Varying a nanobody against the connector protein YcgZ

The starting design was a 112-residue nanobody, modelled against a largely helical surface of YcgZ, a two-component-system connector protein from Erwiniaceae. The structures and binding effects described here were computed and would need confirming by experiment.

Target sequence: MRNNTAGNPEAVNSSVTRLIMTSTPTQQETLGEIVVEILSAGKTLNRKSLCMSLLARADRASSAEVEQHYQKLIGLLLR

Starting nanobody: EVQLVESGGGLVQAGGSLRLSCVASGITIGRDLMAWYRQPPGNERDWVATIYGDESGYADSVKGRFTVSRDNAKNTLYLQMNSLEPEDTATYYCWDADNNIWGQGTLVTVSS

Predicted starting complex, target first:
């Protein structure tokens, strides 16, 4: 008797894993959040203010994955 | 007249190190947002590293190997490049975002 009582766990786990791993914000979501923060604070929206926010967030990132997300956005912004 | 002048490029073996300098004249770089870019032969310019005040950020391909810093007394931006790989071969440029000024570039060639 197979000890797997949940059908094919590998296939099911792959689907659930993809859903769980999509909780990381997209580049659009992060940039939109930062733009709203800058504008709501009455600050000038420009490349410098966006880069400052991204650098600060990358510095405070709690994981390598989150830090990498911000670093990629800095690269996109400064190209 | 405002200028940024890069230096320190050259030919280096893979695994080696180089330190690039970007000397500013006509401005004080202070806490300006500044960056290093590189343009590999035949390719588009890529972002490498950024510094603003005391904070810095790096492209994935160089993180852990490259360090950006500045020396305000010398009005100079640096890029310390360690563990160099052939893929790091490029012309390296510094950029000051506050003044929107680019340097002329310094060539780094990493041989295998």

Numbering is sequential along each chain and follows no antibody scheme. The binder's Leu33 in CDR1, Tyr52 in CDR2 and Asp98 in CDR3 gathered around target Lys48, with Asp98 forming a salt bridge. The binder's Tyr37, Trp47, Thr50 and Trp95 all lay against target Leu78. From the framework, Glu44 and Lys63 paired with target Arg79 and Glu67, and Asp60 hydrogen-bonded to target Gln68. In CDR2, Glu55 rested on target Leu55 and Ala56, near the similarly charged Asp59.

The binder bearing T50N, E55H and D98N was predicted to underperform the starting design, which remained the incumbent, or best design so far. The mutant could not be placed reliably, so its contacts were unknown. Neutral Asn98 could not have kept the salt bridge to target Lys48, which was one possible cost.

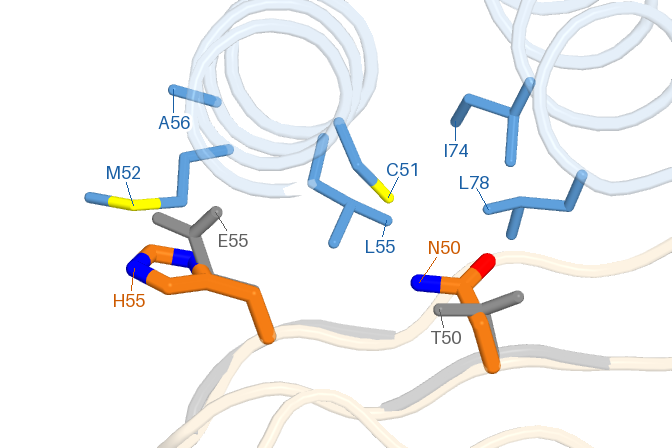
E55H and T50N, laid onto the earlier pose near target Leu55, Ala56 and Leu78, with old side chains gray, new ones orange and target residues blue. The close-ups each come from a single predicted structure, whose polar contacts are dashed; the text counts only contacts that most of the models share.

The G30S and S56T mutant gave about the same predicted affinity and was not kept. Binder position 30 made no lasting contact as either residue, and position 56 only grazed target Leu55 and Gln71 before and after.

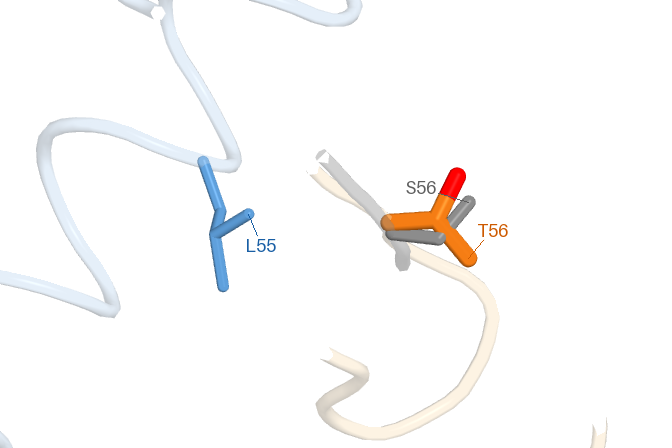
S56T beside target Leu55.

For the E55Q, S56W and G57D mutant, predicted binding deteriorated, and no trustworthy pose emerged. The binder's Ser56 and Gly57 had only brushed target Leu55 and Gln71. Larger residues may have crowded that margin, or CDR2 may have needed glycine's flexibility.

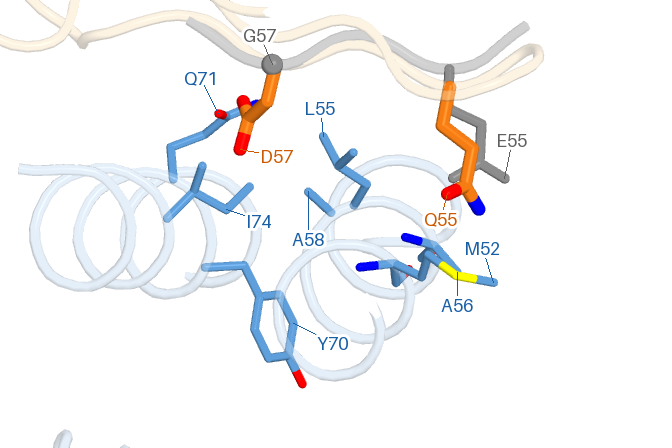
E55Q and G57D, laid onto the earlier pose near target Leu55, Ala56 and Gln71.

Next came Y52L, G53L and N100D, and relative to the incumbent, predicted binding improved greatly. Binder Leu52 kept the tyrosine's contacts with target Lys48 and Met52, while Leu53 reached that methionine where glycine had made no steady contact. Covering its greasy side chain plausibly helped, although no mutation was tested alone. The backbone of binder Arg31 also gained a hydrogen bond to target Lys48, while binder Glu55 lost its bond to target Ala56 and settled against Asp59. Binder Asp100 stayed off the interface. All three mutations were carried forward.

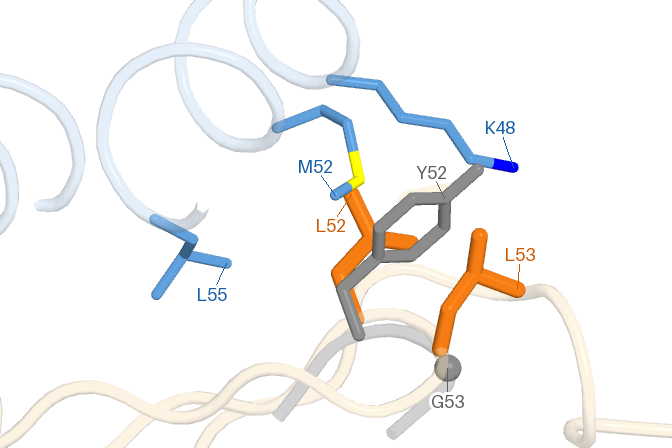
Y52L and G53L with target Lys48, Met52 and Leu55.

Once T50W, L53M and D98E were made, the modelled interaction was badly undermined. The replaced residues had contacted target Leu78, Met52 and Lys48, respectively. Tryptophan may have been too bulky for the threonine's place, but without a dependable pose that remained a guess.

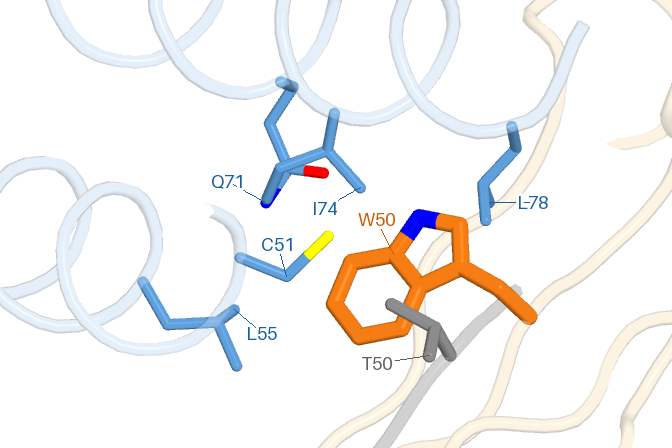
T50W among target Cys51, Leu55, Ile74 and Leu78.

All told, the E55N, Y58G and W95E mutant was predicted to bind more strongly, and it became the incumbent. Binder Asn55 still touched target Leu55 but no longer held a negative charge beside target Asp59. Binder Glu95 formed a salt bridge with target Arg47, on which the tryptophan had by then been resting. Either charge change could have helped. Binder Gly58 kept the hydrogen bond to target Gln71, which came from the backbone and needed no side chain, and binder Thr50 gained contact with target Leu55.

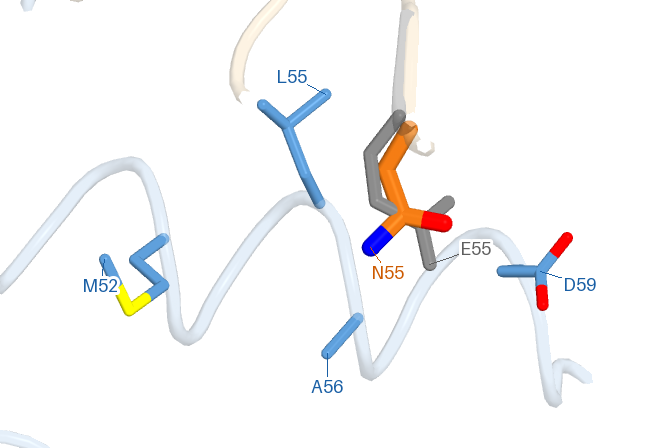
E55N near target Leu55, Ala56 and Asp59.

The binder bearing R31D and N55L was predicted to perform like the incumbent and was set aside. Binder Asp31 preserved the backbone bond to target Lys48. The new leucine extended from target Leu55 onto Ala56 and Asp59, and binder Leu53 renewed its contact with target Met52. The contacts did not explain why this extra packing brought no gain.

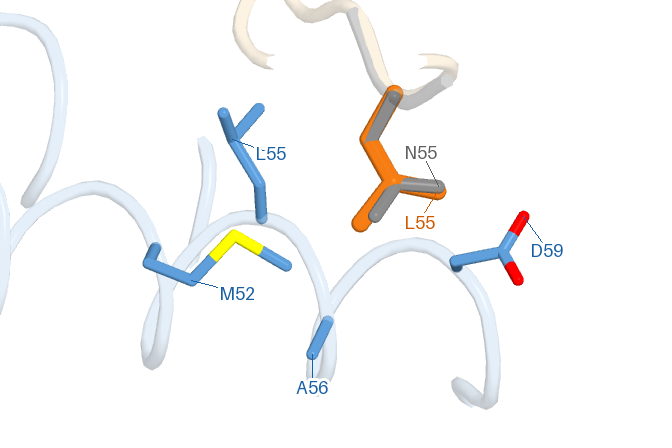
N55L near target Leu55, Ala56 and Asp59, with the old binder laid onto the new pose.

The L52F, N55E and G57R mutant showed a large loss of predicted affinity and had no reliable pose. It enlarged the residue facing target Lys48 and Met52, restored an acid where one had sat near target Asp59, and replaced a flexible glycine. Any of these might have hurt.

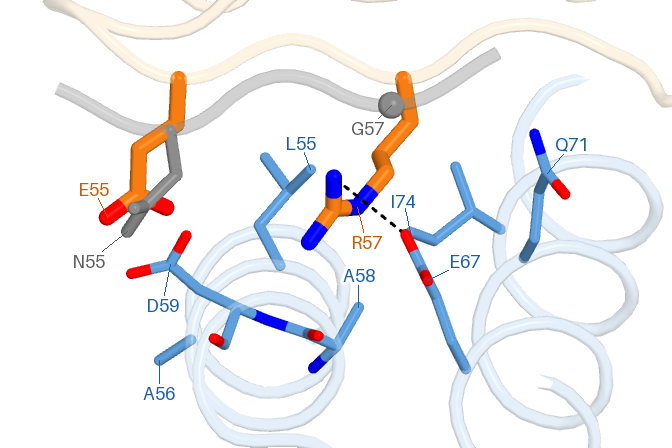
G57R and N55E near target Leu55, Asp59, Glu67 and Gln71.

For the L33Q and N55Y mutant, computed binding deteriorated sharply, again without a convincing pose. Binder Leu33 had nestled against target Lys48 and Cys51, where a polar amide may have been a poor substitute. The larger tyrosine facing target Leu55 could also have contributed.

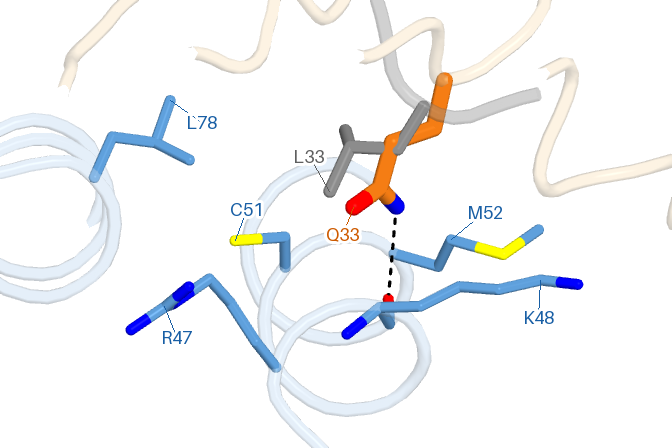
L33Q near target Arg47, Lys48 and Cys51.

With L52G, G58Y and E95W, predicted binding persisted about unchanged, and the incumbent stayed. Binder Gly52 only skimmed the target, Trp95 traded the salt bridge with target Arg47 for packing against Leu78, and binder Arg31 lost its bond to target Lys48. Binder Tyr58 kept its backbone bond. New contacts from binder Leu33 to target Met52 and from binder Asn55 to target Asp59 may have helped offset the losses.

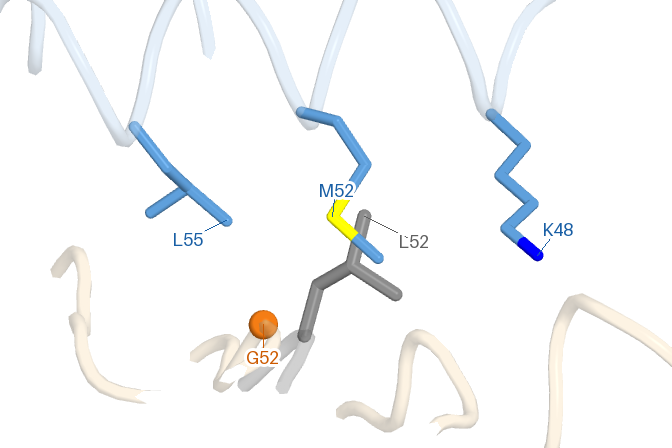
L52G beside target Lys48, Met52 and Leu55.

Once R31D, N55K and A97M were made, the modelled interaction held at the incumbent's level, so none was kept. Binder Lys55 formed a salt bridge with target Asp59, Met97 reached target Leu78, and Leu53 again met target Met52, while binder Thr50 lost touch with target Leu55. Surface salt bridges often barely repay the cost of shedding water, which may have applied here.

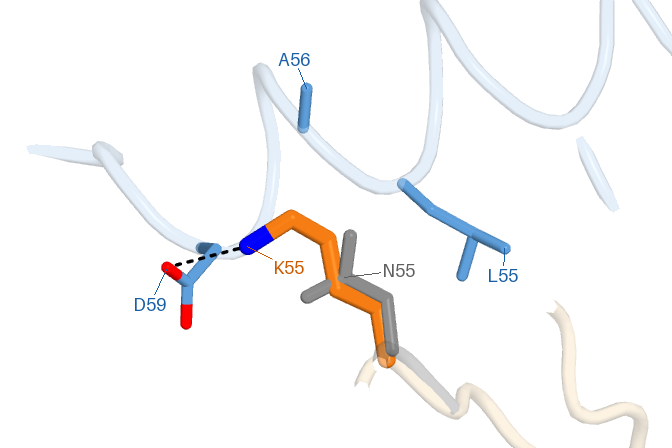
N55K near target Leu55, Ala56 and Asp59, with the old binder laid onto the new pose.

Overall, the N55L and E95Y mutant was predicted to bind more strongly and took over as the incumbent. Where asparagine had touched only target Leu55, leucine also covered target Met52, Ala56 and Asp59. Binder Tyr95 replaced the salt bridge to target Arg47 with a hydrogen bond. Since N55L had brought no gain alongside R31D, the tyrosine may have mattered here, or R31D may have masked a benefit earlier.

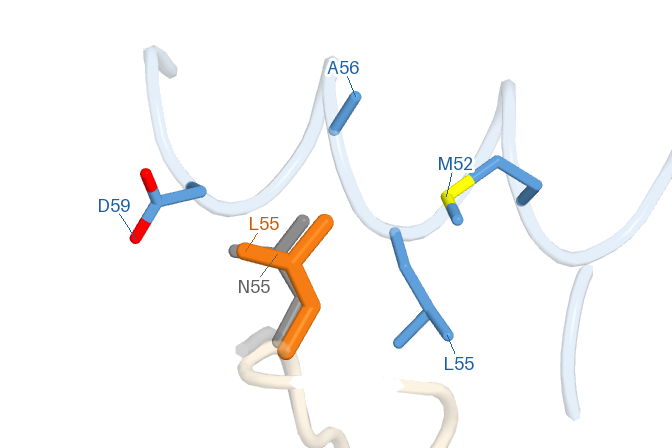
N55L with target Met52, Leu55, Ala56 and Asp59.

The binder bearing T50I, G58S and D98E was predicted to fall far short of the incumbent. Binder Ile50 kept target Leu78 but exchanged target Leu55 for Ile74. Binder Ser58 lost the backbone bond to target Gln71, and binder Leu33 slipped off target Lys48. Binder Glu98 retained the salt bridge, so disturbed seating seemed a likelier cause than charge.

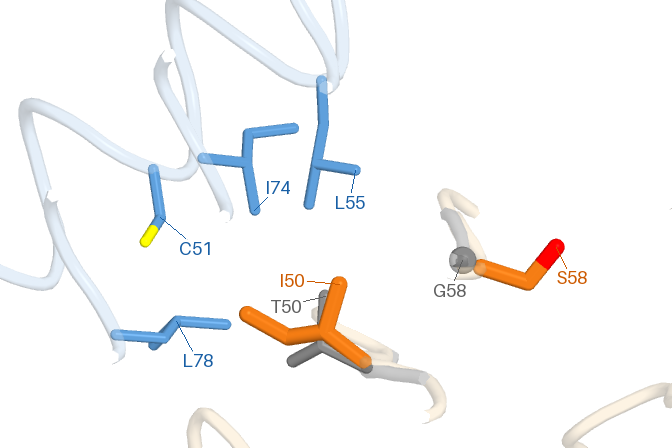
T50I and G58S near target Leu55, Ile74 and Leu78, with the old binder laid onto the new pose.

The T50W and L55H mutant brought a steep drop in predicted affinity. Binder His55 hydrogen-bonded to target Asp59 but gave up the leucine's packing against target Met52 and Ala56. Binder Trp50 reached target Ile74, while Trp47 lost that contact and Gly58 lost its bond to target Gln71. The large ring appeared to rearrange its neighbours, and new contacts, including a salt bridge from binder Asp46 to target Arg79, did not make up the difference.

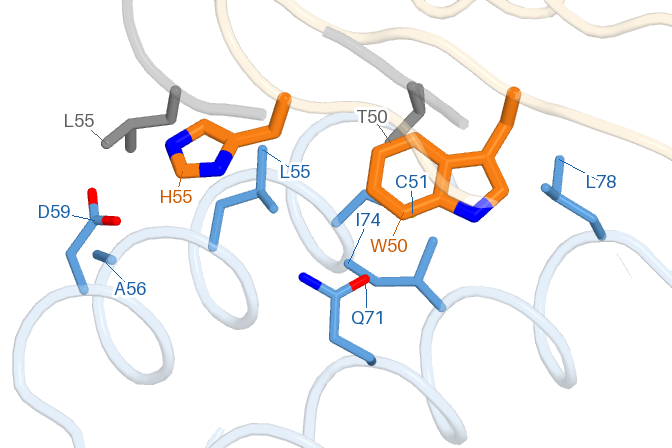
T50W and L55H among target Leu55, Asp59, Ile74 and Leu78.

For the T50S, L53M and D98Y mutant, expected binding worsened greatly, and its placement was uncertain. Binder Tyr98 lacked the charge that had paired with target Lys48, and Ser50 lacked a methyl group that may have helped threonine fit against target Leu55 and Leu78. The part played by L53M could not be separated.

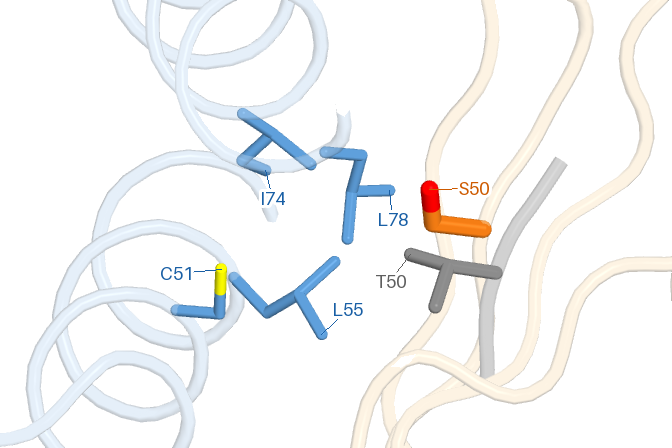
T50S near target Cys51, Leu55, Ile74 and Leu78.

With T50L, L52Y and Y95R, predicted binding fell far below the incumbent's. Binder Leu50 added contacts with target Cys51 and Ile74, and Tyr52 kept those with target Lys48 and Met52. Binder Arg95, however, put a positive charge beside target Arg47 in place of a hydrogen bond. Repulsion was a plausible cause, as was crowding at binder position 50.

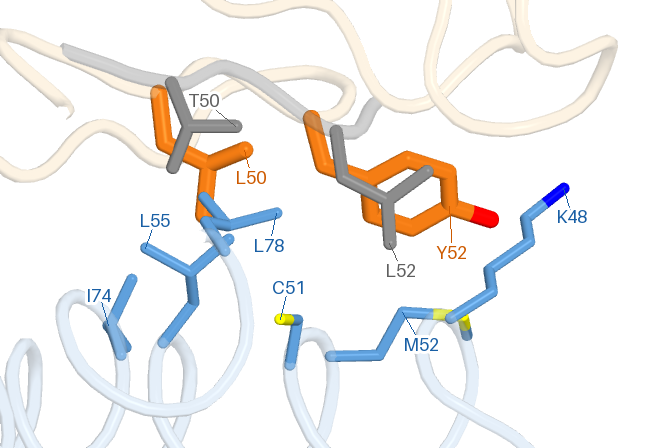
T50L and L52Y with target Lys48, Cys51, Met52, Ile74 and Leu78.

Once R31D, L52D and G57Y were made, the computed interaction was severely weakened, leaving no credible pose. R31D had been tolerated in other combinations, so suspicion fell on the acid replacing a leucine against target Met52, and on the ring replacing binder Gly57.

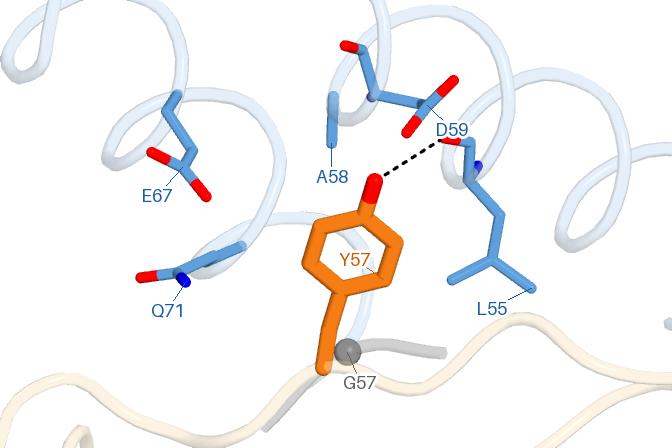
G57Y near target Leu55, Asp59, Glu67 and Gln71.

The best design overall was therefore the incumbent left by N55L and E95Y. It differed from the start by Y52L, G53L, E55L, Y58G, W95Y and N100D, had a confidently modelled interface, and was predicted to bind far better.

Final nanobody: EVQLVESGGGLVQAGGSLRLSCVASGITIGRDLMAWYRQPPGNERDWVATILLDLSGGADSVKGRFTVSRDNAKNTLYLQMNSLEPEDTATYYCYDADNDIWGQGTLVTVSS

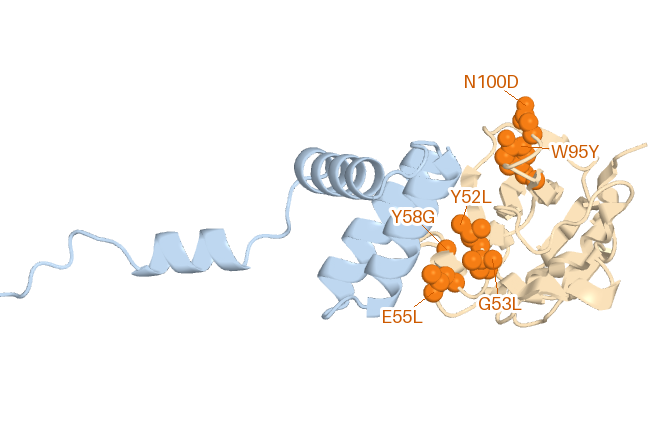
The final complex, with the target pale blue, the binder pale orange and side chains that differ from the start as orange spheres.

For this target, the predictions favored leucines at binder positions 52, 53 and 55, covering the helix around target Met52, and a hydrogen-bonding or acidic partner for target Arg47 at position 95. They favored keeping binder Leu33 and Asp98 against target Lys48, and binder Tyr37, Trp47 and the compact Thr50 around target Leu78. Polar links from binder Asp60, Lys63 and the backbone at positions 31 and 58 completed the interface.

The predictions argued against placing like charges beside target Arg47 or Asp59, and against a polar residue at binder position 33. Every mutant that replaced binder Thr50, Gly57 or Asp98 also fared worse. Those changes always came with others, so individual blame remained uncertain, but the predictions favored leaving all three in place.